# Antibody Fv variants against a NO VEIN domain-containing protein

The target is a NO VEIN domain-containing protein from Actinomycetes: MAEPRRRRPGRGYRLNTAERLAIEQHAVRLACQYLEELQFTTIKDVGSTESYDIDARKEGQRLYVEVKGTVSAGAEVILTKAEVDLHKACYPNTALIVVHSITLARGEKPVASGGILTVISPWAPGDAALTPIAYRYAVEGH

The starting Fv, with its heavy chain (HC) and light chain (LC) each numbered sequentially: VH: EVQLQESGAELVRPGTSVKMSCKAAGYTFTDYFMGWVKQRPGHGLEWIGDIALENGQTNYNEKFKGKATLTADTSSSTAYMQLSSLTSEDSALYYCARADISRATYYDYWGQGTLVTVSA VL: DIVMTQSPASLSASVGETVTITCRASENIVNNLTWYQQKQGKSPQLLVYNANNLAEGVPSRFSGSGSGTQFSLKINSLQPEDFGSYYCQHNLFMQMTFGTGTKLEIK

Folding the sequences together gives this model.
């Protein structure tokens, strides 16, 4: 594995696919541990077949939980439209768990550790807190 | 300026119902939840429930299910709470309070309170 | 359900003193703790959110701290306008609970 090169001013540090996965899996693990500490039974959406990461259940309660992991302080997270729509529709049975300040040991097999939880529940992403970052554009004739 | 103006004091009989209002001004009504809180002398603050003002979805304290009903009228920027089957235990000061829909965890502005007195 | 217990229930102090009020949650609420101040005859007002963030307009002599199950509100150099009642509150997983309250009185 090659070490990251020194970046020029104005260019951000990028995580590769393995690093992103290590962070994501670590964040989901910590979120599940926390929810289970609170007596929820958790079912992870491992295949990303739903617009949430965890289905958490406890004595007649159900929560749709979105989990975001980051090495940063977690001031902002990226959401898909499907995630936004689901959590608006399922309010108040919703939660956002951000595991931020994750430590990443880089290398051929990256390892994520640490992290601090921020938990928002119930959670509905308000339009004022959302900024669009991508569009699908239909290209005619190619 | 943000304002939450609650309806006036109510003197009511046991077994009846009362409906109080909370009129909002100075902000976009549907960007917020409206919560309702009960306060009796010597009993502190007790959460009743909240309503998401964009879509009318509610979340109640189990203790108040069947007792309280939360509604809202977005065209008049007014939230309502109805209390049913009143008893002396319902005599209290009732506050409305708003919370930002995207942060959902605390009330940043409160109404002045509606005093309900249930008397035989 | 998560129970919020405040201590002390009442406290007498003089202007200029420093006081600390505590709030204990029966379960781990991370940093989802809010402090409200209620002056006599008035509505509650937001004081601290997310354990340690001061609300707009709140003097810097107030500070919140803690995480998990143990939280504190500290008031340095008490002023006459600081006397009243203080409540902690959490809101997690479709439940919202206020603490038992602390009455801060002038000695």
């Amino acid at each position: 594995m090659a070490e990251p090169r020194r970046r020029r001013p104005g260019r951000g540090y990028r995580l590769n696919t393995a690093e992103r996965l290590a962070i994501e899996q670590h964040a989901v693990r910590l979120a599940c541990q926390y929810l289970e500490e609170l007596q929820f039974t958790t079912i992870k959406d491992v295949g990303s077949t739903e617009s949430y990461d965890i289905d958490a259940r406890k004595e007649g309660q159900r929560l749709y939980v979105e989990v975001k992991g980051t090495v940063s302080a977690g001031a902002e997270v990226i959401l898909t439209k499907a995630e936004v729509d689901l959590h608006k529709a399922c309010y108040p049975n919703t939660a956002l768990i951000v595991v931020h300040s994750i430590t990443l040991a880089r290398g051929e097999k990256p390892v994520a550790s640490g992290g601090i939880l921020t938990v928002i529940s119930p959670w509905a992403p308000g339009d004022a807190a959302l900024t669009p970052i991508a569009y699908r554009y239909a290209v005619e004739g190619h | 300026e943000v304002q939450l103006q609650e309806s006036g004091a109510e003197l009511v009989r046991p077994g009846t119902s009362v409906k109080m209002s909370c009129k909002a001004a100075g902000y976009t009504f549907t960007d917020y939840f409206m919560g309702w809180v009960k306060q009796r002398p010597g009993h502190g603050l007790e959460w009743i429930g909240d309503i998401a003002l964009e879509n009318g979805q509610t979340n109640y304290n189990e203790k108040f299910k069947g007792k309280a009903t939360l509604t809202a009228d977005t065209s008049s920027s007014t939230a309502y709470m109805q209390l049913s089957s009143l008893t002396s235990e319902d005599s209290a000061l009732y506050y409305c309070a708003r919370a930002d829909i995207s942060r959902a965890t605390y009330y940043d502005y409160w109404g002045q309170g509606t005093l309900v007195t249930v008397s035989a | 359900d998560i129970v919020m217990t405040q201590s002390p229930a009442s406290l007498s102090a003089s202007v200029g003193e420093t006081v600390t009020i505590t709030c204990r949650a029966s379960e781990n609420i991370v940093n989802n703790l809010t402090w409200y101040q209620q002056k006599q005859g008035k509505s509650p007002q937001l004081l601290v959110y997310n354990a340690n963030n001061l609300a707009e307009g709140v003097p810097s002599r107030f500070s919140g701290s803690g995480s998990g199950t143990q939280f504190s509100l500290k008031i340095n150099s008490l002023q006459p306008e600081d006397f009243g009642s203080y409540y902690c509150q959490h809101n997690l997983f479709m439940q919202m609970t206020f603490g038992t309250g602390t009455k801060l009185e002038i000695k």

All structures and binding outcomes here are computational predictions, and none has been measured.

## HC Ile101Thr/Arg103Tyr and LC Asn28Ala

This variant is predicted to bind worse than its parent, the starting Fv. In CDR-H3, Thr101 adds hydrogen bonds to the backbone of target Ala124, while Tyr103 stays as peripheral as the arginine. In CDR-L1, Ala28 gives up the asparagine's packing and backbone hydrogen bond with target Tyr34, and LC Phe93 loses a backbone bond to target Ser121. The LC losses may outweigh the HC gains.

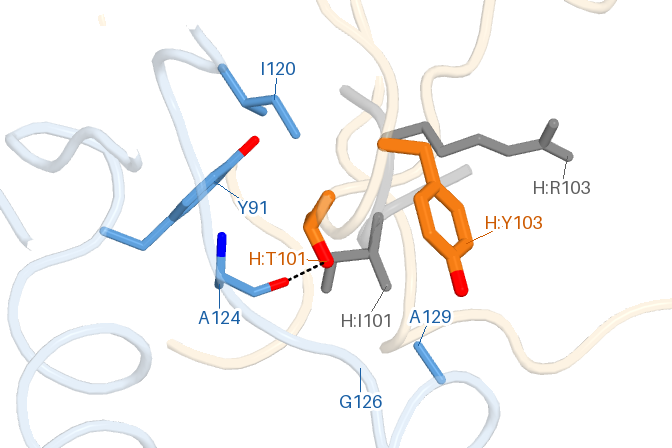
HC Ile101Thr/Arg103Tyr near target Tyr91, Ile120 and Ala124, with old side chains gray, new ones orange and target residues blue. These views use one predicted model apiece and draw its polar contacts as dashes; the description keeps to bonds found in a majority of the models.

## LC Leu92Tyr/Phe93Leu

These CDR-L3 edits come out far behind in the prediction. LC Phe93 normally nestles among target Tyr34, Leu35, Leu38, Phe40, Leu63 and Val119 and hydrogen-bonds through its backbone to Ser121. The smaller leucine reaches only Leu38, Phe40 and Leu63, and LC Tyr92 loses the contact with target Val119. A poorly filled hydrophobic pocket is a likely cause, though either edit could contribute.

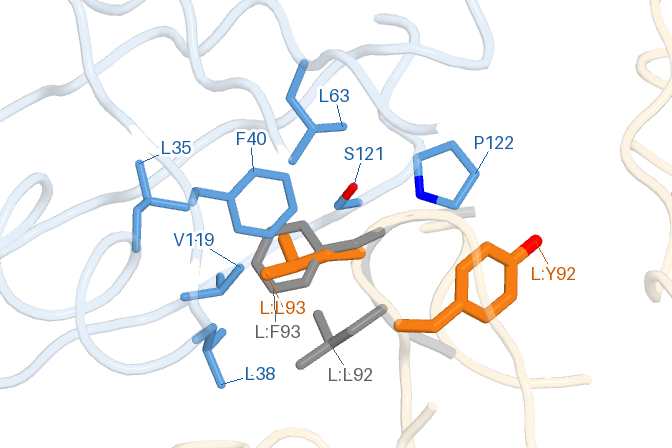
LC Leu92Tyr/Phe93Leu beside target Leu38, Phe40, Leu63 and Val119.

## HC Ile101Val

HC Ile101Val leaves predicted binding about the same. Isoleucine rests against target Ala124, whereas the shorter valine merely grazes Ala124 and Gly126, suggesting that this contact matters little in the starting Fv.

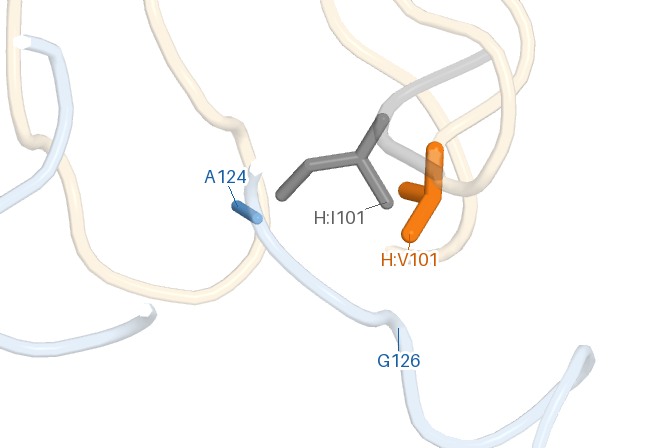
HC Ile101Val near target Ala124 and Gly126.

## HC Asn55Trp and LC Leu92Tyr/Gln95Tyr

By the model, this variant is far less likely to bind. In the parent, HC Asn55 skims target Lys88, LC Leu92 touches target Val119 and LC Gln95 has no consistent partner. The variant cannot be placed reliably on the target, so crowding by the new aromatic rings remains a conjecture.

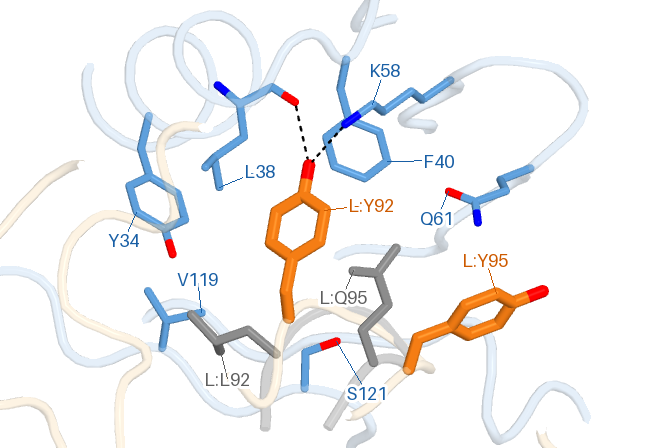
LC Leu92Tyr/Gln95Tyr with target Phe40, Gln61, Val119 and Ser121.

## HC Asp50Tyr and LC Glu27Leu

The pair is inferior by the score. In CDR-H2, Tyr50 trades a hydrogen bond to target Tyr91 for contact with Pro92, while LC Leu27 meets target Leu38 as the glutamate did. Nearby HC residues gain contacts, but LC Met94 leaves target Pro92 and LC Phe93 loses a backbone bond to target Ser121, so a disturbed CDR-L3 may be the cost.

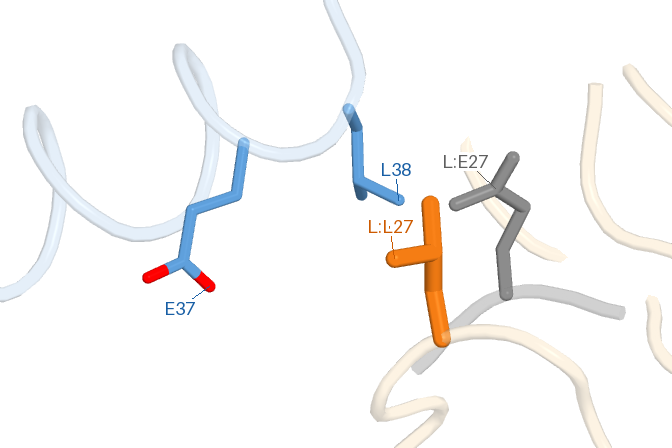
LC Glu27Leu beside target Glu37 and Leu38.

## LC Asn32Leu

This single CDR-L1 edit is predicted to bind far worse. The asparagine hydrogen-bonds to the backbone of target Val119, and with leucine no dependable complex emerges. A nonpolar side chain may be poorly tolerated beside that polar backbone.

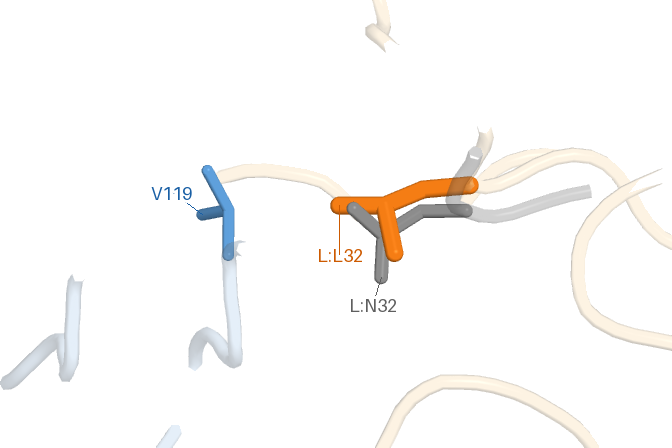
LC Asn32Leu next to target Val119.

## HC Ala52Phe/Gln57Arg

These CDR-H2 edits come out ahead in the prediction and are carried forward as the new parent. Alanine touched only target Tyr91, but the phenylalanine ring also covers Lys88 and Ala124. HC Arg57 keeps the glutamine's hydrogen bond to the backbone of target Ala89, adds one to that of Tyr91 and lies against that residue. HC Asn55 and Ile101 also gain bonds to the target backbone. Fuller coverage around Tyr91 plausibly explains the pair's advantage.

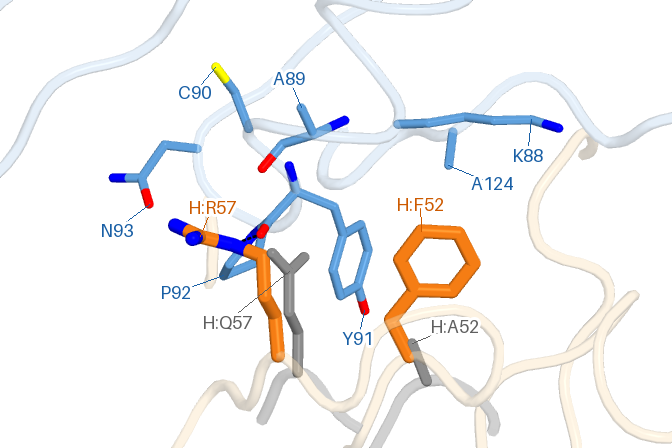
HC Ala52Phe/Gln57Arg around target Lys88, Ala89, Tyr91 and Ala124.

## HC Phe52Tyr

Adding a hydroxyl makes no clear difference to predicted binding. Tyrosine retains target Tyr91 but releases Lys88 and Ala124, and HC Asp50 loses its bond to Tyr91. New contacts, including HC Arg57 against target Cys90, may compensate. The parent keeps phenylalanine.

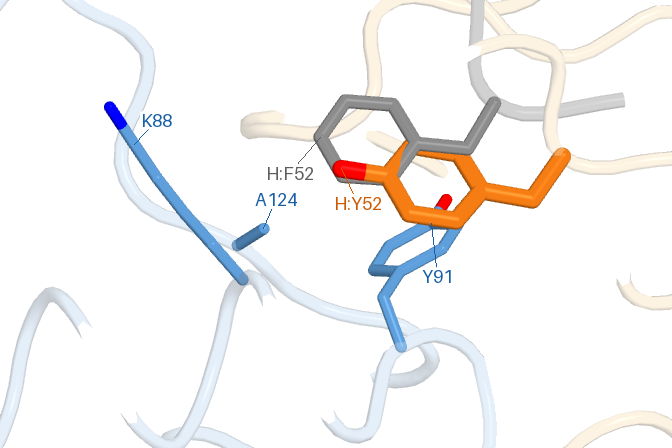
HC Phe52Tyr with target Lys88, Tyr91 and Ala124.

## HC Phe33Val/Phe52Tyr and LC Val30Tyr

The model rates this combination less likely to bind. HC Val33, in CDR-H1, still touches target Tyr91, and LC Tyr30 adds target Val119 to the valine's partners, Tyr34 and Leu117. However, HC Tyr52 again releases target Lys88, which also loses its salt bridge with HC Glu54 and its hydrogen bond with HC Asn55. Since Phe52Tyr alone was neutral, the other edits or their combination probably account for the decline.

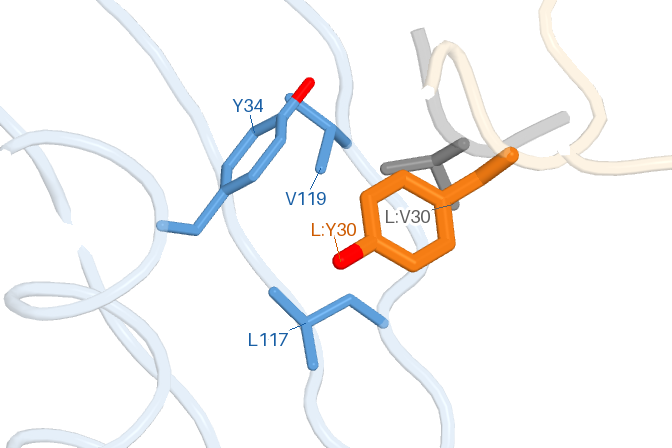
LC Val30Tyr against target Tyr34, Leu117 and Val119.

## HC Glu54Gln

Removing this CDR-H2 charge leaves the variant level with the parent by the score. The salt bridge to target Lys88 disappears, and glutamine only brushes Lys88 and Asp127. Attraction to the lysine may have been offset by repulsion from the aspartate. Glutamate stays.

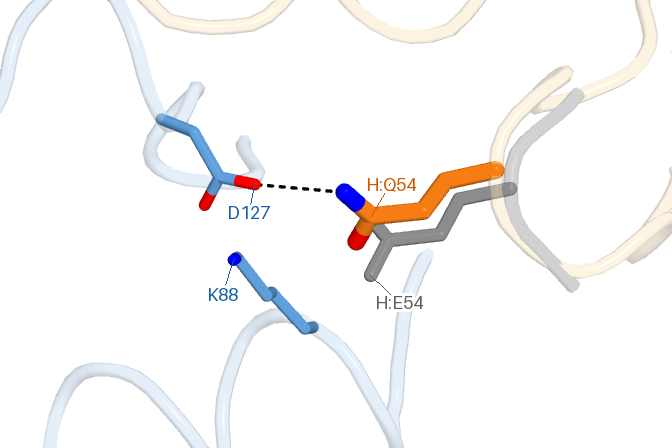
HC Glu54Gln near target Lys88 and Asp127.

## HC Phe33Trp and LC Phe93Leu

Predicted binding is far worse with this pair. HC Trp33 keeps target Tyr91 and reaches Pro122, though HC Asp50 and Glu54 lose polar contacts. LC Leu93 loses target Tyr34 and Val119, along with the hydrogen bonds to Gln61 and Ser121. Both variants containing Phe93Leu fall far behind, which implicates the missing ring without isolating it.

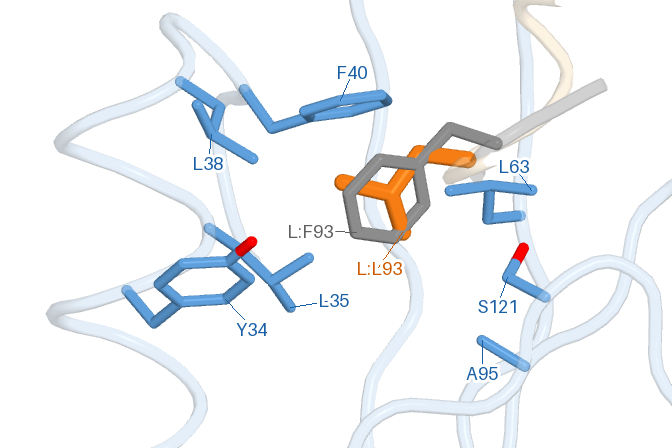
LC Phe93Leu among target Tyr34, Leu35, Leu38, Phe40 and Leu63.

## HC Arg57Asn/Ser102Trp and LC Asn28Gly

This variant is about as likely to bind as the parent, by the model, and is not retained. HC Asn57 preserves the bonds to the backbone of target Ala89 and Tyr91, so these need no positive charge. HC Trp102 exchanges a backbone bond with target Ala124 for contact with Ala129. LC Gly28 loses packing against target Tyr34 but, unlike the earlier alanine, keeps the backbone hydrogen bond.

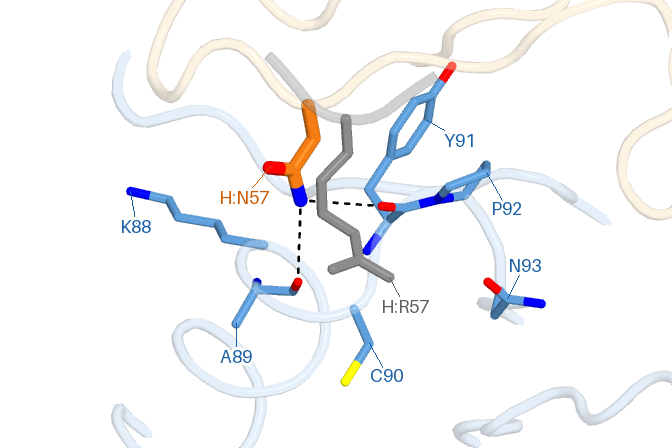
HC Arg57Asn near target Ala89 and Tyr91.

## HC Ile101Val

On the current parent, HC Ile101Val is predicted to bind better, and it is carried forward. Valine keeps target Gly126 but gives up packing and a backbone bond with Ala124. Meanwhile HC Phe33 reaches target Ala124, HC Phe52 reaches Gly126 and HC Asp31 reaches Ala128. The smaller residue may let its neighbors settle closer, a benefit that apparently depends on the CDR-H2 edits, since it was neutral without them.

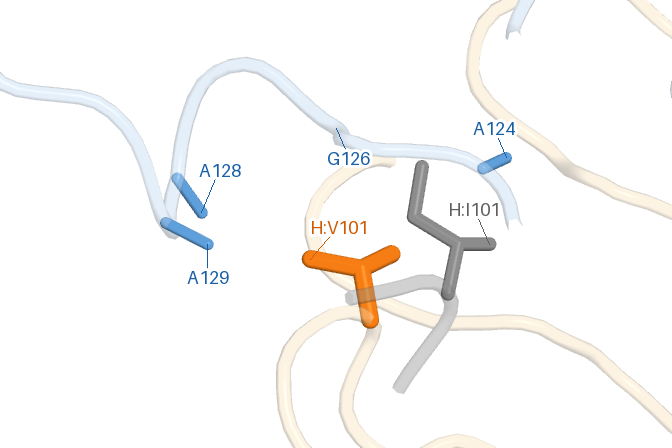
HC Ile101Val with target Ala124, Gly126 and Ala128.

## HC Ala99Leu/Ser102Lys/Ala104Pro

These CDR-H3 edits are superior by the score and are kept. HC Lys102 lies along target Ala128 and Ala129, where serine made only glancing contact. HC Pro104 meets target Ile120, whereas alanine just grazed Pro122, and proline may also stiffen the loop. HC Leu99, like its predecessor, makes no lasting target contact. The gain belongs to the set, and comes despite lost hydrogen bonds from HC Asp50 to target Tyr91 and from LC Asn32 to target Val119. Loss of the latter bond alone therefore seems insufficient to explain the Asn32Leu result.

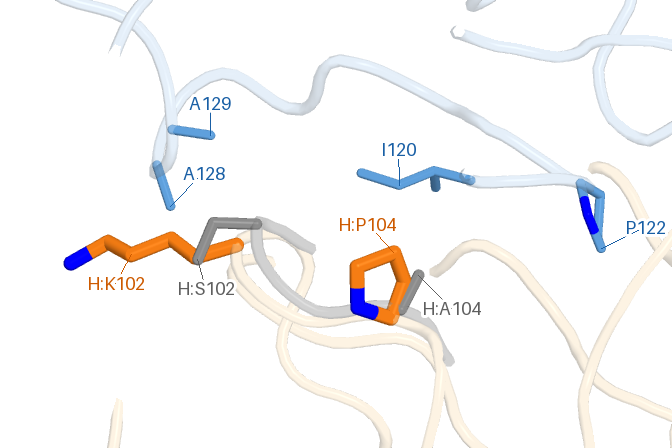
HC Ser102Lys/Ala104Pro beside target Ile120, Ala128 and Ala129.

## What the predictions favor

The best design carries HC Ala52Phe/Gln57Arg/Ala99Leu/Ile101Val/Ser102Lys/Ala104Pro and an unchanged LC. It is predicted to bind far better than the starting Fv, with a confidently modelled interface.

Its sequence is: VH: EVQLQESGAELVRPGTSVKMSCKAAGYTFTDYFMGWVKQRPGHGLEWIGDIFLENGRTNYNEKFKGKATLTADTSSSTAYMQLSSLTSEDSALYYCARLDVKRPTYYDYWGQGTLVTVSA VL: DIVMTQSPASLSASVGETVTITCRASENIVNNLTWYQQKQGKSPQLLVYNANNLAEGVPSRFSGSGSGTQFSLKINSLQPEDFGSYYCQHNLFMQMTFGTGTKLEIK

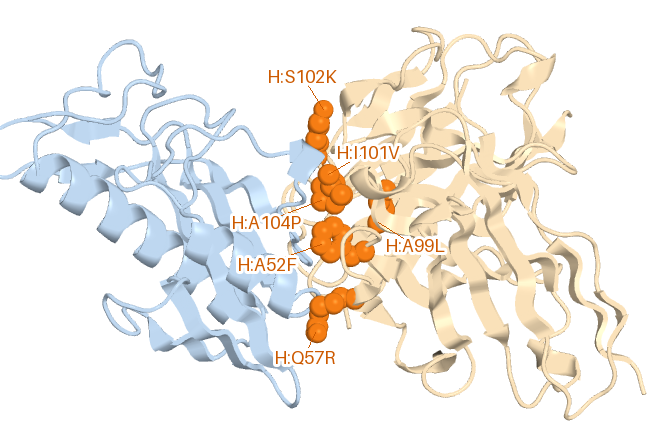
The final complex, with the target pale blue, the binder pale orange and side chains that differ from the start as orange spheres.

The predictions favor phenylalanine at LC 93, filling the target's hydrophobic pocket around Leu38, Phe40 and Leu63 and bonding through its backbone to Ser121. They support keeping LC Leu92 against target Val119, LC Asn32 nearby, and the backbone bond from LC 28 to target Tyr34.

Around target Tyr91, they favor an aromatic ring at HC 52 together with a hydrogen-bond donor at HC 57, while the charge at HC 54 appears dispensable. In that setting, the compact valine suits HC 101, and the Leu99/Lys102/Pro104 set extends contact to target Ile120, Ala128 and Ala129.

The clearest edit to avoid is LC Asn32Leu. LC Phe93Leu and Leu92Tyr are also suspect, although each was tested only alongside other edits. Extra HC contacts did not rescue any variant that weakened the backbone bonding between LC 93 and target Ser121.